Reshaping an antibody against a molybdopterin synthase sulfur carrier subunit

The surface this antibody covers is a mix of greasy strand residues, loops rich in asparagine, lysine and methionine, and short stretches of helix. It belongs to the molybdopterin synthase sulfur carrier subunit of a Gammaproteobacteria bacterium.

Target sequence: MIKVRYIGMLSTNLEQDEEEVEWNEALSDVAALIDTICEGRAEVWSQSLHQKNLLISVNNSMVKANQLLSDGDEVMLLPPMSGG

Starting antibody Fv: VH: QVQLVQSGGEVKKPGASVKVSCKASGYIFEYDGISWVRQAPGQGLEWMGWIFPFYGDTNYEQKFQGRVTMTTDTSTGTAYMELRSLTSDDTAVYYCARGVLSPPGEEEEDGLDVWGQGTTVTVSS VL: DIQLTQSPDSLAVSLGERATINCKSSQSLLSSYDGKNKLAWYQQKPGQPPKLLIYWASTRASGVPDRFSGSGSGTDFTLTISSLQAEDVAVYYCQQDLNFPLTFGGGTKVDIK

Computed backbone of the complex, before any changes:
Amino acid sequence: MIKVRYIGMLSTNLEQDEEEVEWNEALSDVAALIDTICEGRAEVWSQSLHQKNLLISVNNSMVKANQLLSDGDEVMLLPPMSGG
Amino acid sequence: QVQLVQSGGEVKKPGASVKVSCKASGYIFEYDGISWVRQAPGQGLEWMGWIFPFYGDTNYEQKFQGRVTMTTDTSTGTAYMELRSLTSDDTAVYYCARGVLSPPGEEEEDGLDVWGQGTTVTVSS
Amino acid sequence: DIQLTQSPDSLAVSLGERATINCKSSQSLLSSYDGKNKLAWYQQKPGQPPKLLIYWASTRASGVPDRFSGSGSGTDFTLTISSLQAEDVAVYYCQQDLNFPLTFGGGTKVDIK
């Protein structure tokens, strides 16, 4: 299982704090995980998780969207901050 | 205008630590990441790590993991890089550099677009 | 880690002529998340910090002269200076930000012939 946490406005807009996603080898990176999460869900999911400058943490280390995943990883998705 | 102004050069003995500061101005400090990059004399650029000030979370290059600590003070808009257990191989110019984040609805940008002037750290016995 | 190999290590070009610098990545820099090639180019003159020239392989940073252009995709990238000027004598670095750790190429020194 991959544990996913939604921080700040992401949690509010998605009406969910966290979920677990069943791990398989098709979940090769965070980008693939995001696509899997958004599949078959309301448009607010893709609007929220494909926004520019989304911040990503895997196991408490900041990463880029092509960061490789392993079974048991904890992924935290944080909304971008903008300067106004 | 956006500026990153670094602390002055330092001379250190092997085994000591150094803490370099990088004062940001002209933008909202919390909203963009800071990389630290060093350059040994006559050598190329070496990325050391990255910090996002608002969250305080970091990513360190593996060779510095355990020896480097990157922090920020958001009340003063200042980033810090501390390197411990110095050796002569750590003699270099140390740069801070800002990434670019565009506000929602504006043109996306990328790259390390603003650099500090550099801080020379010399490690000698 | 993503390795970047620049070629040549140095080149000498006559004023007004074209300079071409290559950067090869050990893996594709095309992001599956945003569709961008995550490759940047920097110029560093002696005694100065690096200056951003190009990001996303071909997008010129603000204030960078038109004679600088970037091209390529995937693993093969090129920086072109269409008409070399005296102030373009510098070392040029490519850099990827597809994944941490961020990595730089070894640099290409450009001189006047």

Every structure and binding effect here is computed from models, and none is measured. H: and L: mark the antibody's heavy and light chains, each numbered sequentially, while residues without a prefix belong to the target. Each design is built from and compared with the parent, meaning the best design so far.

1. Problem: H:Y55, in CDR-H2, rests on L55 and L78 and hydrogen-bonds to the P79 backbone. Would H:Y55V hurt binding? Solution: Yes, it is predicted to hurt badly, so the parent stays. Valine makes no steady contact, and H:L101 loses N53. The short side chain probably cannot reach the leucines, and it has no hydroxyl to offer the backbone.

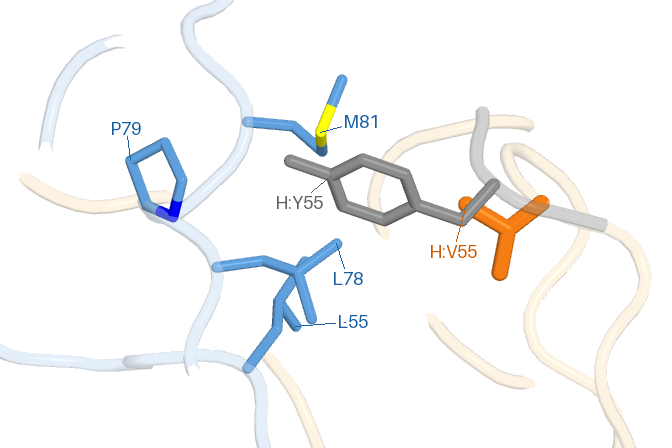
H:Y55V near L55, L78, P79 and M81, with the old side chain gray, the new one orange and target residues blue. In every panel, a dashed line is a polar contact in that particular model; some don't hold up in repeat predictions, and the text doesn't count them.

2. Problem: H:Y55 has several partners, but L:D97, in CDR-L3, only grazes K64. Does binding go down after L:D97G? Solution: Yes, predicted binding falls steeply, and the parent stays. The model cannot place this antibody with confidence. So faint a contact hardly explains that, but aspartate may support a loop shape that flexible glycine cannot hold.

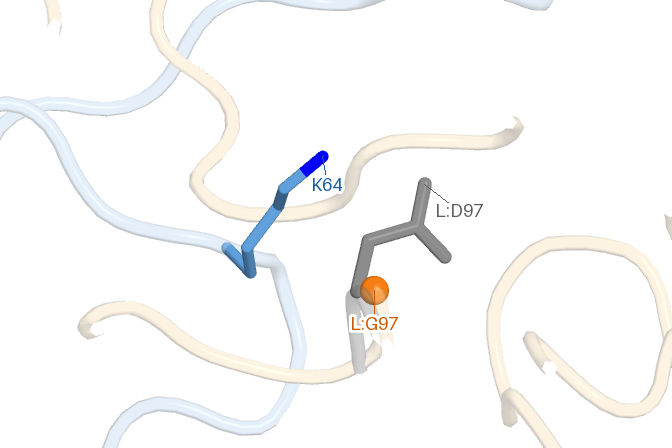
L:D97G near K64, with the variant laid onto the parent's pose.

3. Problem: L:Y33, in CDR-L1, lies against A31, I34, H50 and A65 and hydrogen-bonds to the backbones of L49 and Q51. Does L:Y33D improve affinity? Solution: No, predicted affinity drops, and tyrosine stays. Aspartate keeps only A65. It is probably too short for the hydrogen bonds, and its charge is a poor match for a largely nonpolar patch.

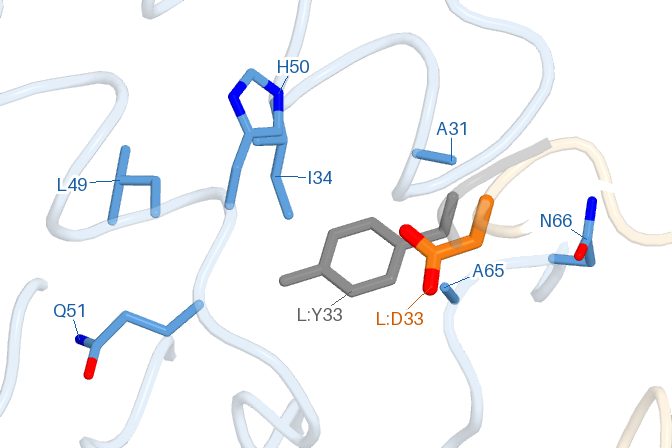
L:Y33D beside A31, I34, L49, H50, Q51, A65 and N66.

4. Problem: L:N99, in CDR-L3, sits against N66. Would L:N99L weaken the grip? Solution: No, it should help, according to the prediction, and this design becomes the parent. Leucine touches the same N66, so the contacts alone do not explain the gain. A similarly sized nonpolar group may simply cost less to bury than an amide without a hydrogen-bond partner.

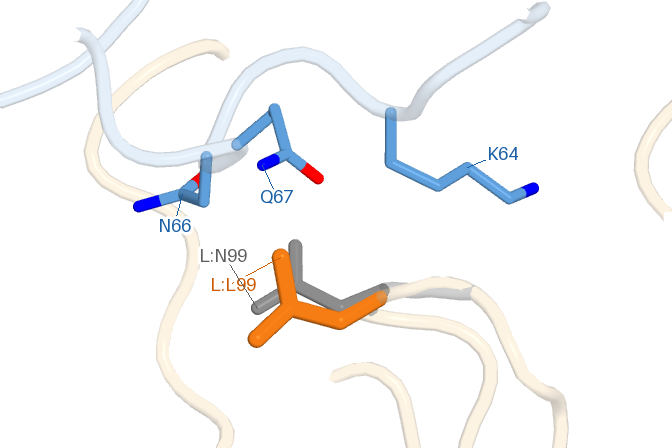
L:N99L near K64, N66 and Q67.

5. Problem: H:F54, in CDR-H2, leans on M81. Does binding fall with H:F54L? Solution: No, it stays about level in the model, and the parent is unchanged. Leucine still meets M81, suggesting that a ring is optional. Elsewhere, H:E108 gains a salt bridge to K52, while H:F52 loses M81 and H:T58 loses its backbone hydrogen bond with M62.

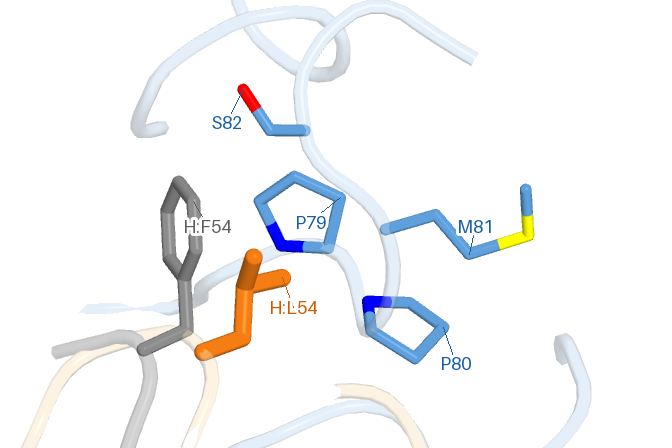
H:F54L beside P79, P80, M81 and S82.

6. Problem: H:E108, in CDR-H3, lies alongside K52. Does H:E108P raise affinity? Solution: No, computed affinity is steady, so glutamate stays. Proline also rests on K52, which suggests that this contact depends little on the negative charge.

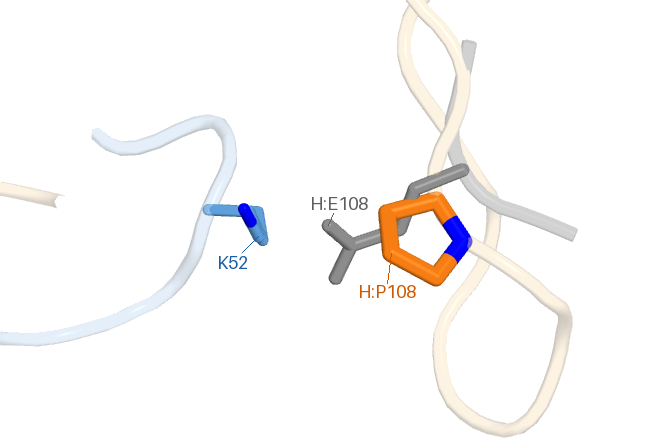
H:E108P next to K52.

7. Problem: The parent's L:L99 touches N66. Would L:L99F hurt? Solution: Yes, the predicted loss is large, and leucine stays. Phenylalanine still touches N66, so the contacts give no clear reason. With leucine ahead of both asparagine and phenylalanine, the site may favor a nonpolar group but lack room for a rigid ring.

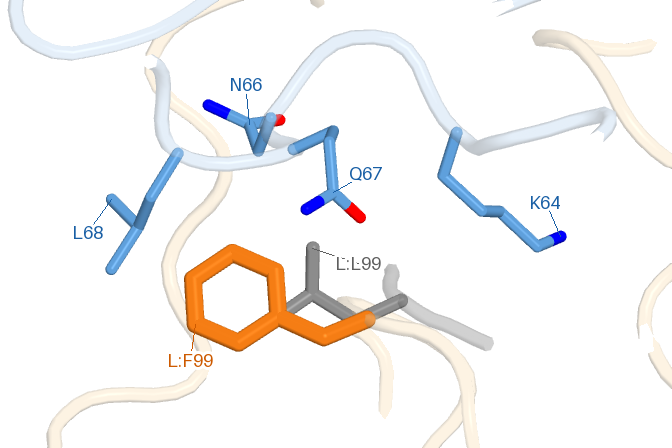
L:L99F near K64, N66, Q67 and L68.

8. Problem: Next door, L:L98 also presses on N66. Does binding go down after L:L98I? Solution: No, it is expected to stay level, and the parent is kept. Isoleucine holds the contact, although the H:T58 backbone bond to M62 disappears. Either branching pattern seems to fit.

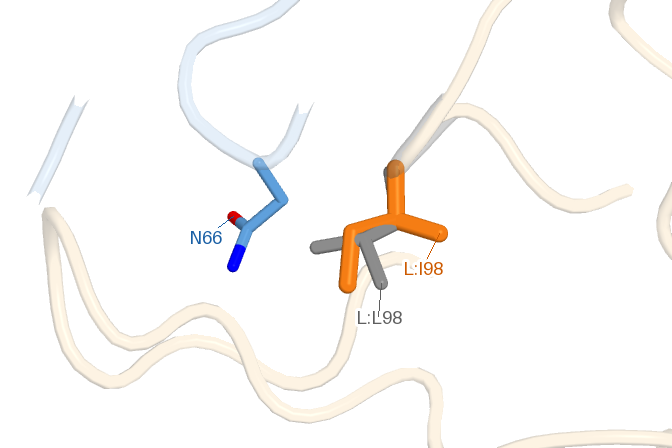
L:L98I against N66.

9. Problem: H:D57, in CDR-H2, touches M62. Does H:D57R improve affinity? Solution: Yes, predicted affinity improves, giving a new parent. Arginine keeps M62 and also reaches M76. No salt bridge appears, so the likely benefit is a long side chain that lies along the methionines better than a short carboxylate does.

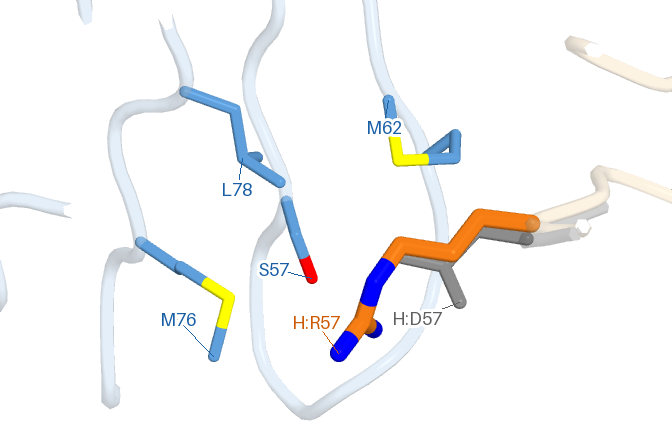
H:D57R near S57, M62, M76 and L78.

10. Problem: L:D97 makes just a glancing contact with K64. Would L:D97Y harm binding? Solution: Yes, severely in the prediction, so the parent stays. No reliable bound arrangement emerges. Both tiny glycine and bulky tyrosine fare badly, hinting that aspartate has a structural role that its target contact does not reveal.

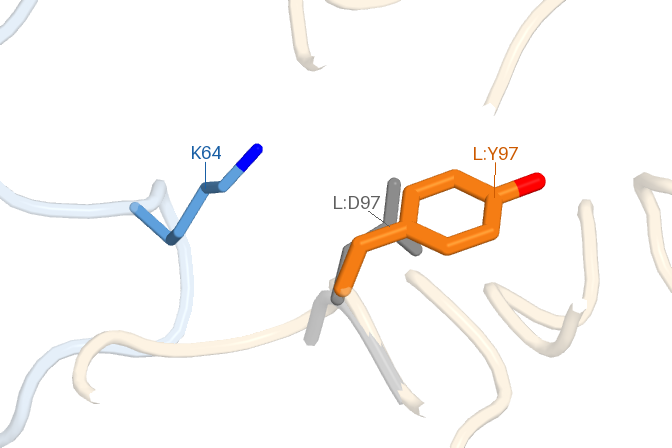
L:D97Y near K64, with the variant superimposed on the parent's pose.

11. Problem: H:S102, in CDR-H3, rests against K52. Does binding decline with H:S102P? Solution: No, modelled binding holds about level, and serine stays. Proline sits against N53 instead and hydrogen-bonds to it through the backbone. The loop seems to trade one contact for another of similar value.

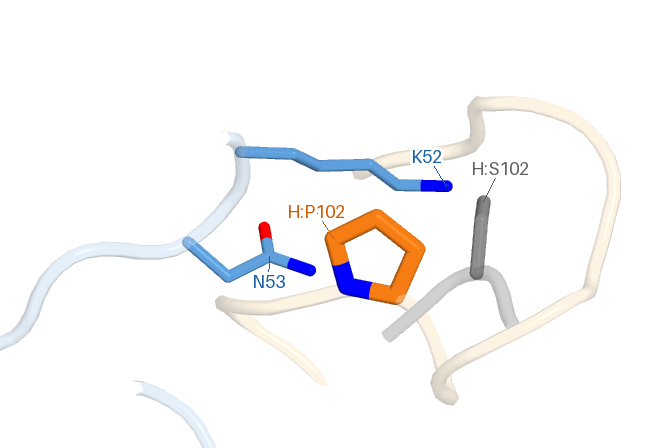
H:S102P near K52 and N53, with the parent laid onto the new pose.

12. Problem: H:D32 in CDR-H1 and H:P103 in CDR-H3 have no steady target contact, while H:F54 touches M81. Does H:D32Q+H:F54L+H:P103L improve affinity? Solution: Yes, computed affinity improves, and all three replacements enter the parent. H:Q32 still has no steady contact, H:L54 keeps M81, and H:L103 brushes it. H:W50 gains L55, H:F52 gains P80 and H:Y55 adds packing against P79, while the H:T58 bond to M62 goes. The aromatic cluster may be settling more snugly. H:F54L alone was about neutral in an earlier parent, and no single replacement can take the credit.

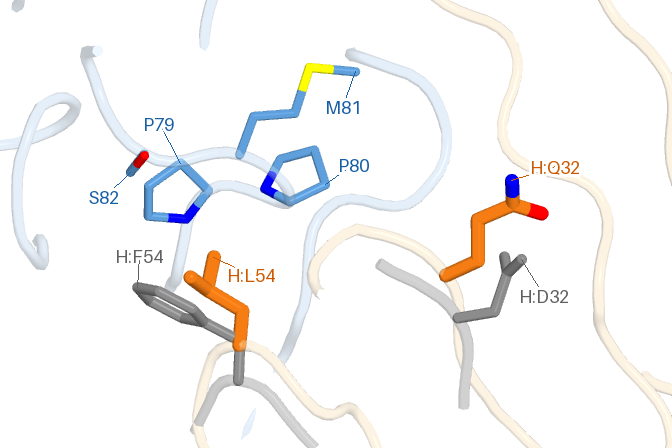
H:F54L and H:D32Q near P79, P80, M81 and S82.

13. Problem: H:F52 touches L55 and P80, H:Y55 covers L55, L78 and P79, and L:Y33 occupies the patch around I34 and H50. Would H:F52L+H:Y55I+L:Y33Q hurt? Solution: Yes, it is predicted to hurt greatly, and the parent stays. H:L52 keeps only L55, H:I55 shifts to M62, and L:Q33 retains only A65. Both tyrosines' hydrogen bonds vanish. L:D97 gains a backbone bond to K64, but H:W50, H:E108 and L:S31 each lose a contact. Removing three rings probably strips away too much packing, though their shares cannot be separated.

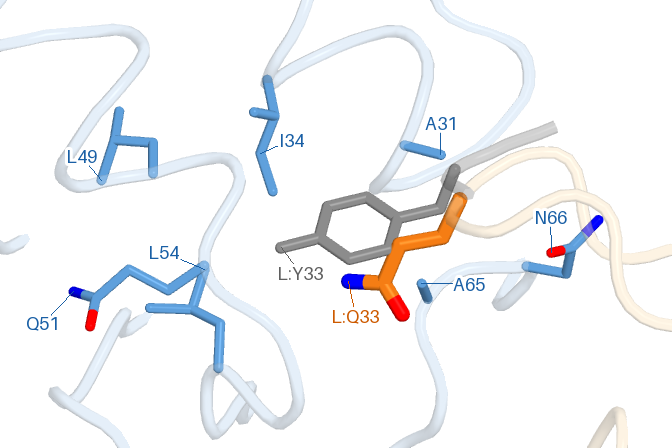
L:Y33Q, one of the three replacements, near A31, I34, L49, Q51, L54, A65 and N66.

14. Problem: H:Y55 sits on L55, L78 and P79. H:N59 hydrogen-bonds to the M62 backbone, and L:S32 to N66. Does binding go down after H:Y55W+H:N59H+L:S32D? Solution: Yes, predicted binding drops sharply, so the parent is retained. The model finds no convincing placement. Changing three hydrogen-bonding side chains at once may spoil the fit, but none can be singled out.

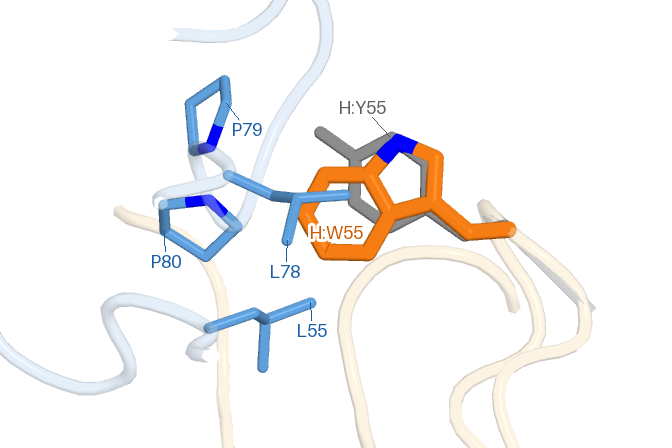
H:Y55W near L55, L78, P79 and P80, with the variant laid onto the parent's pose.

15. Problem: H:Y31, in CDR-H1, lies on M81 and hydrogen-bonds to S82. Does H:Y31S improve affinity? Solution: No, predicted affinity drops, and tyrosine stays. Serine has no lasting contact. It keeps a hydroxyl, but probably lacks the reach and the flat surface this site needs.

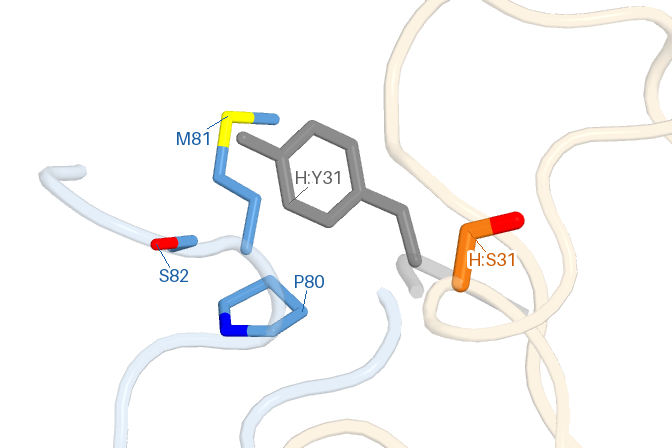
H:Y31S near P80, M81 and S82.

The best design overall is design 12, which carries H:D32Q+H:F54L+H:D57R+H:P103L+L:N99L. It is predicted to bind far better than the start, and its interface is modelled with confidence.

Final sequence: VH: QVQLVQSGGEVKKPGASVKVSCKASGYIFEYQGISWVRQAPGQGLEWMGWIFPLYGRTNYEQKFQGRVTMTTDTSTGTAYMELRSLTSDDTAVYYCARGVLSLPGEEEEDGLDVWGQGTTVTVSS VL: DIQLTQSPDSLAVSLGERATINCKSSQSLLSSYDGKNKLAWYQQKPGQPPKLLIYWASTRASGVPDRFSGSGSGTDFTLTISSLQAEDVAVYYCQQDLLFPLTFGGGTKVDIK

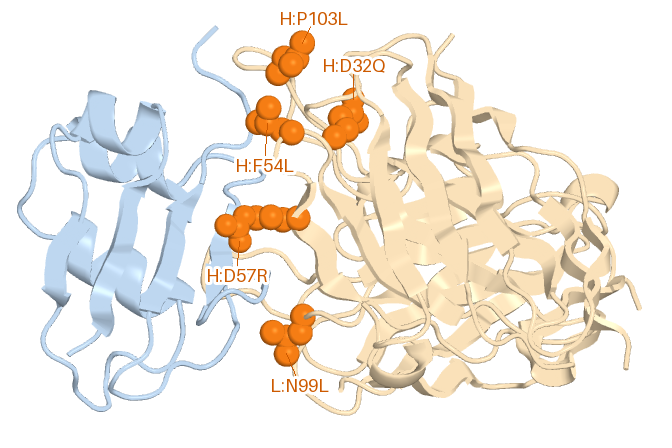
The final complex, with the target pale blue, the antibody pale orange and side chains that differ from the start as orange spheres.

So what does this target want? The predictions favor tyrosines that both pack and hydrogen-bond: H:Y55 at L55, L78 and P79, L:Y33 at the patch around I34 and H50, and H:Y31 at M81 and S82. They also favor long arginine at H:57 beside M62, and leucine at L:99 beside N66. H:W50, H:F52 and L:F100 supply further packing, and H:N59, L:S31 and L:S32 supply hydrogen bonds, though none of these was tested alone.

The models tolerate leucine at H:54, isoleucine at L:98, and proline at H:102 or H:108. They argue against shrinking the three tyrosines, putting phenylalanine at L:99, or swapping L:D97 for glycine or tyrosine, however little it seems to touch.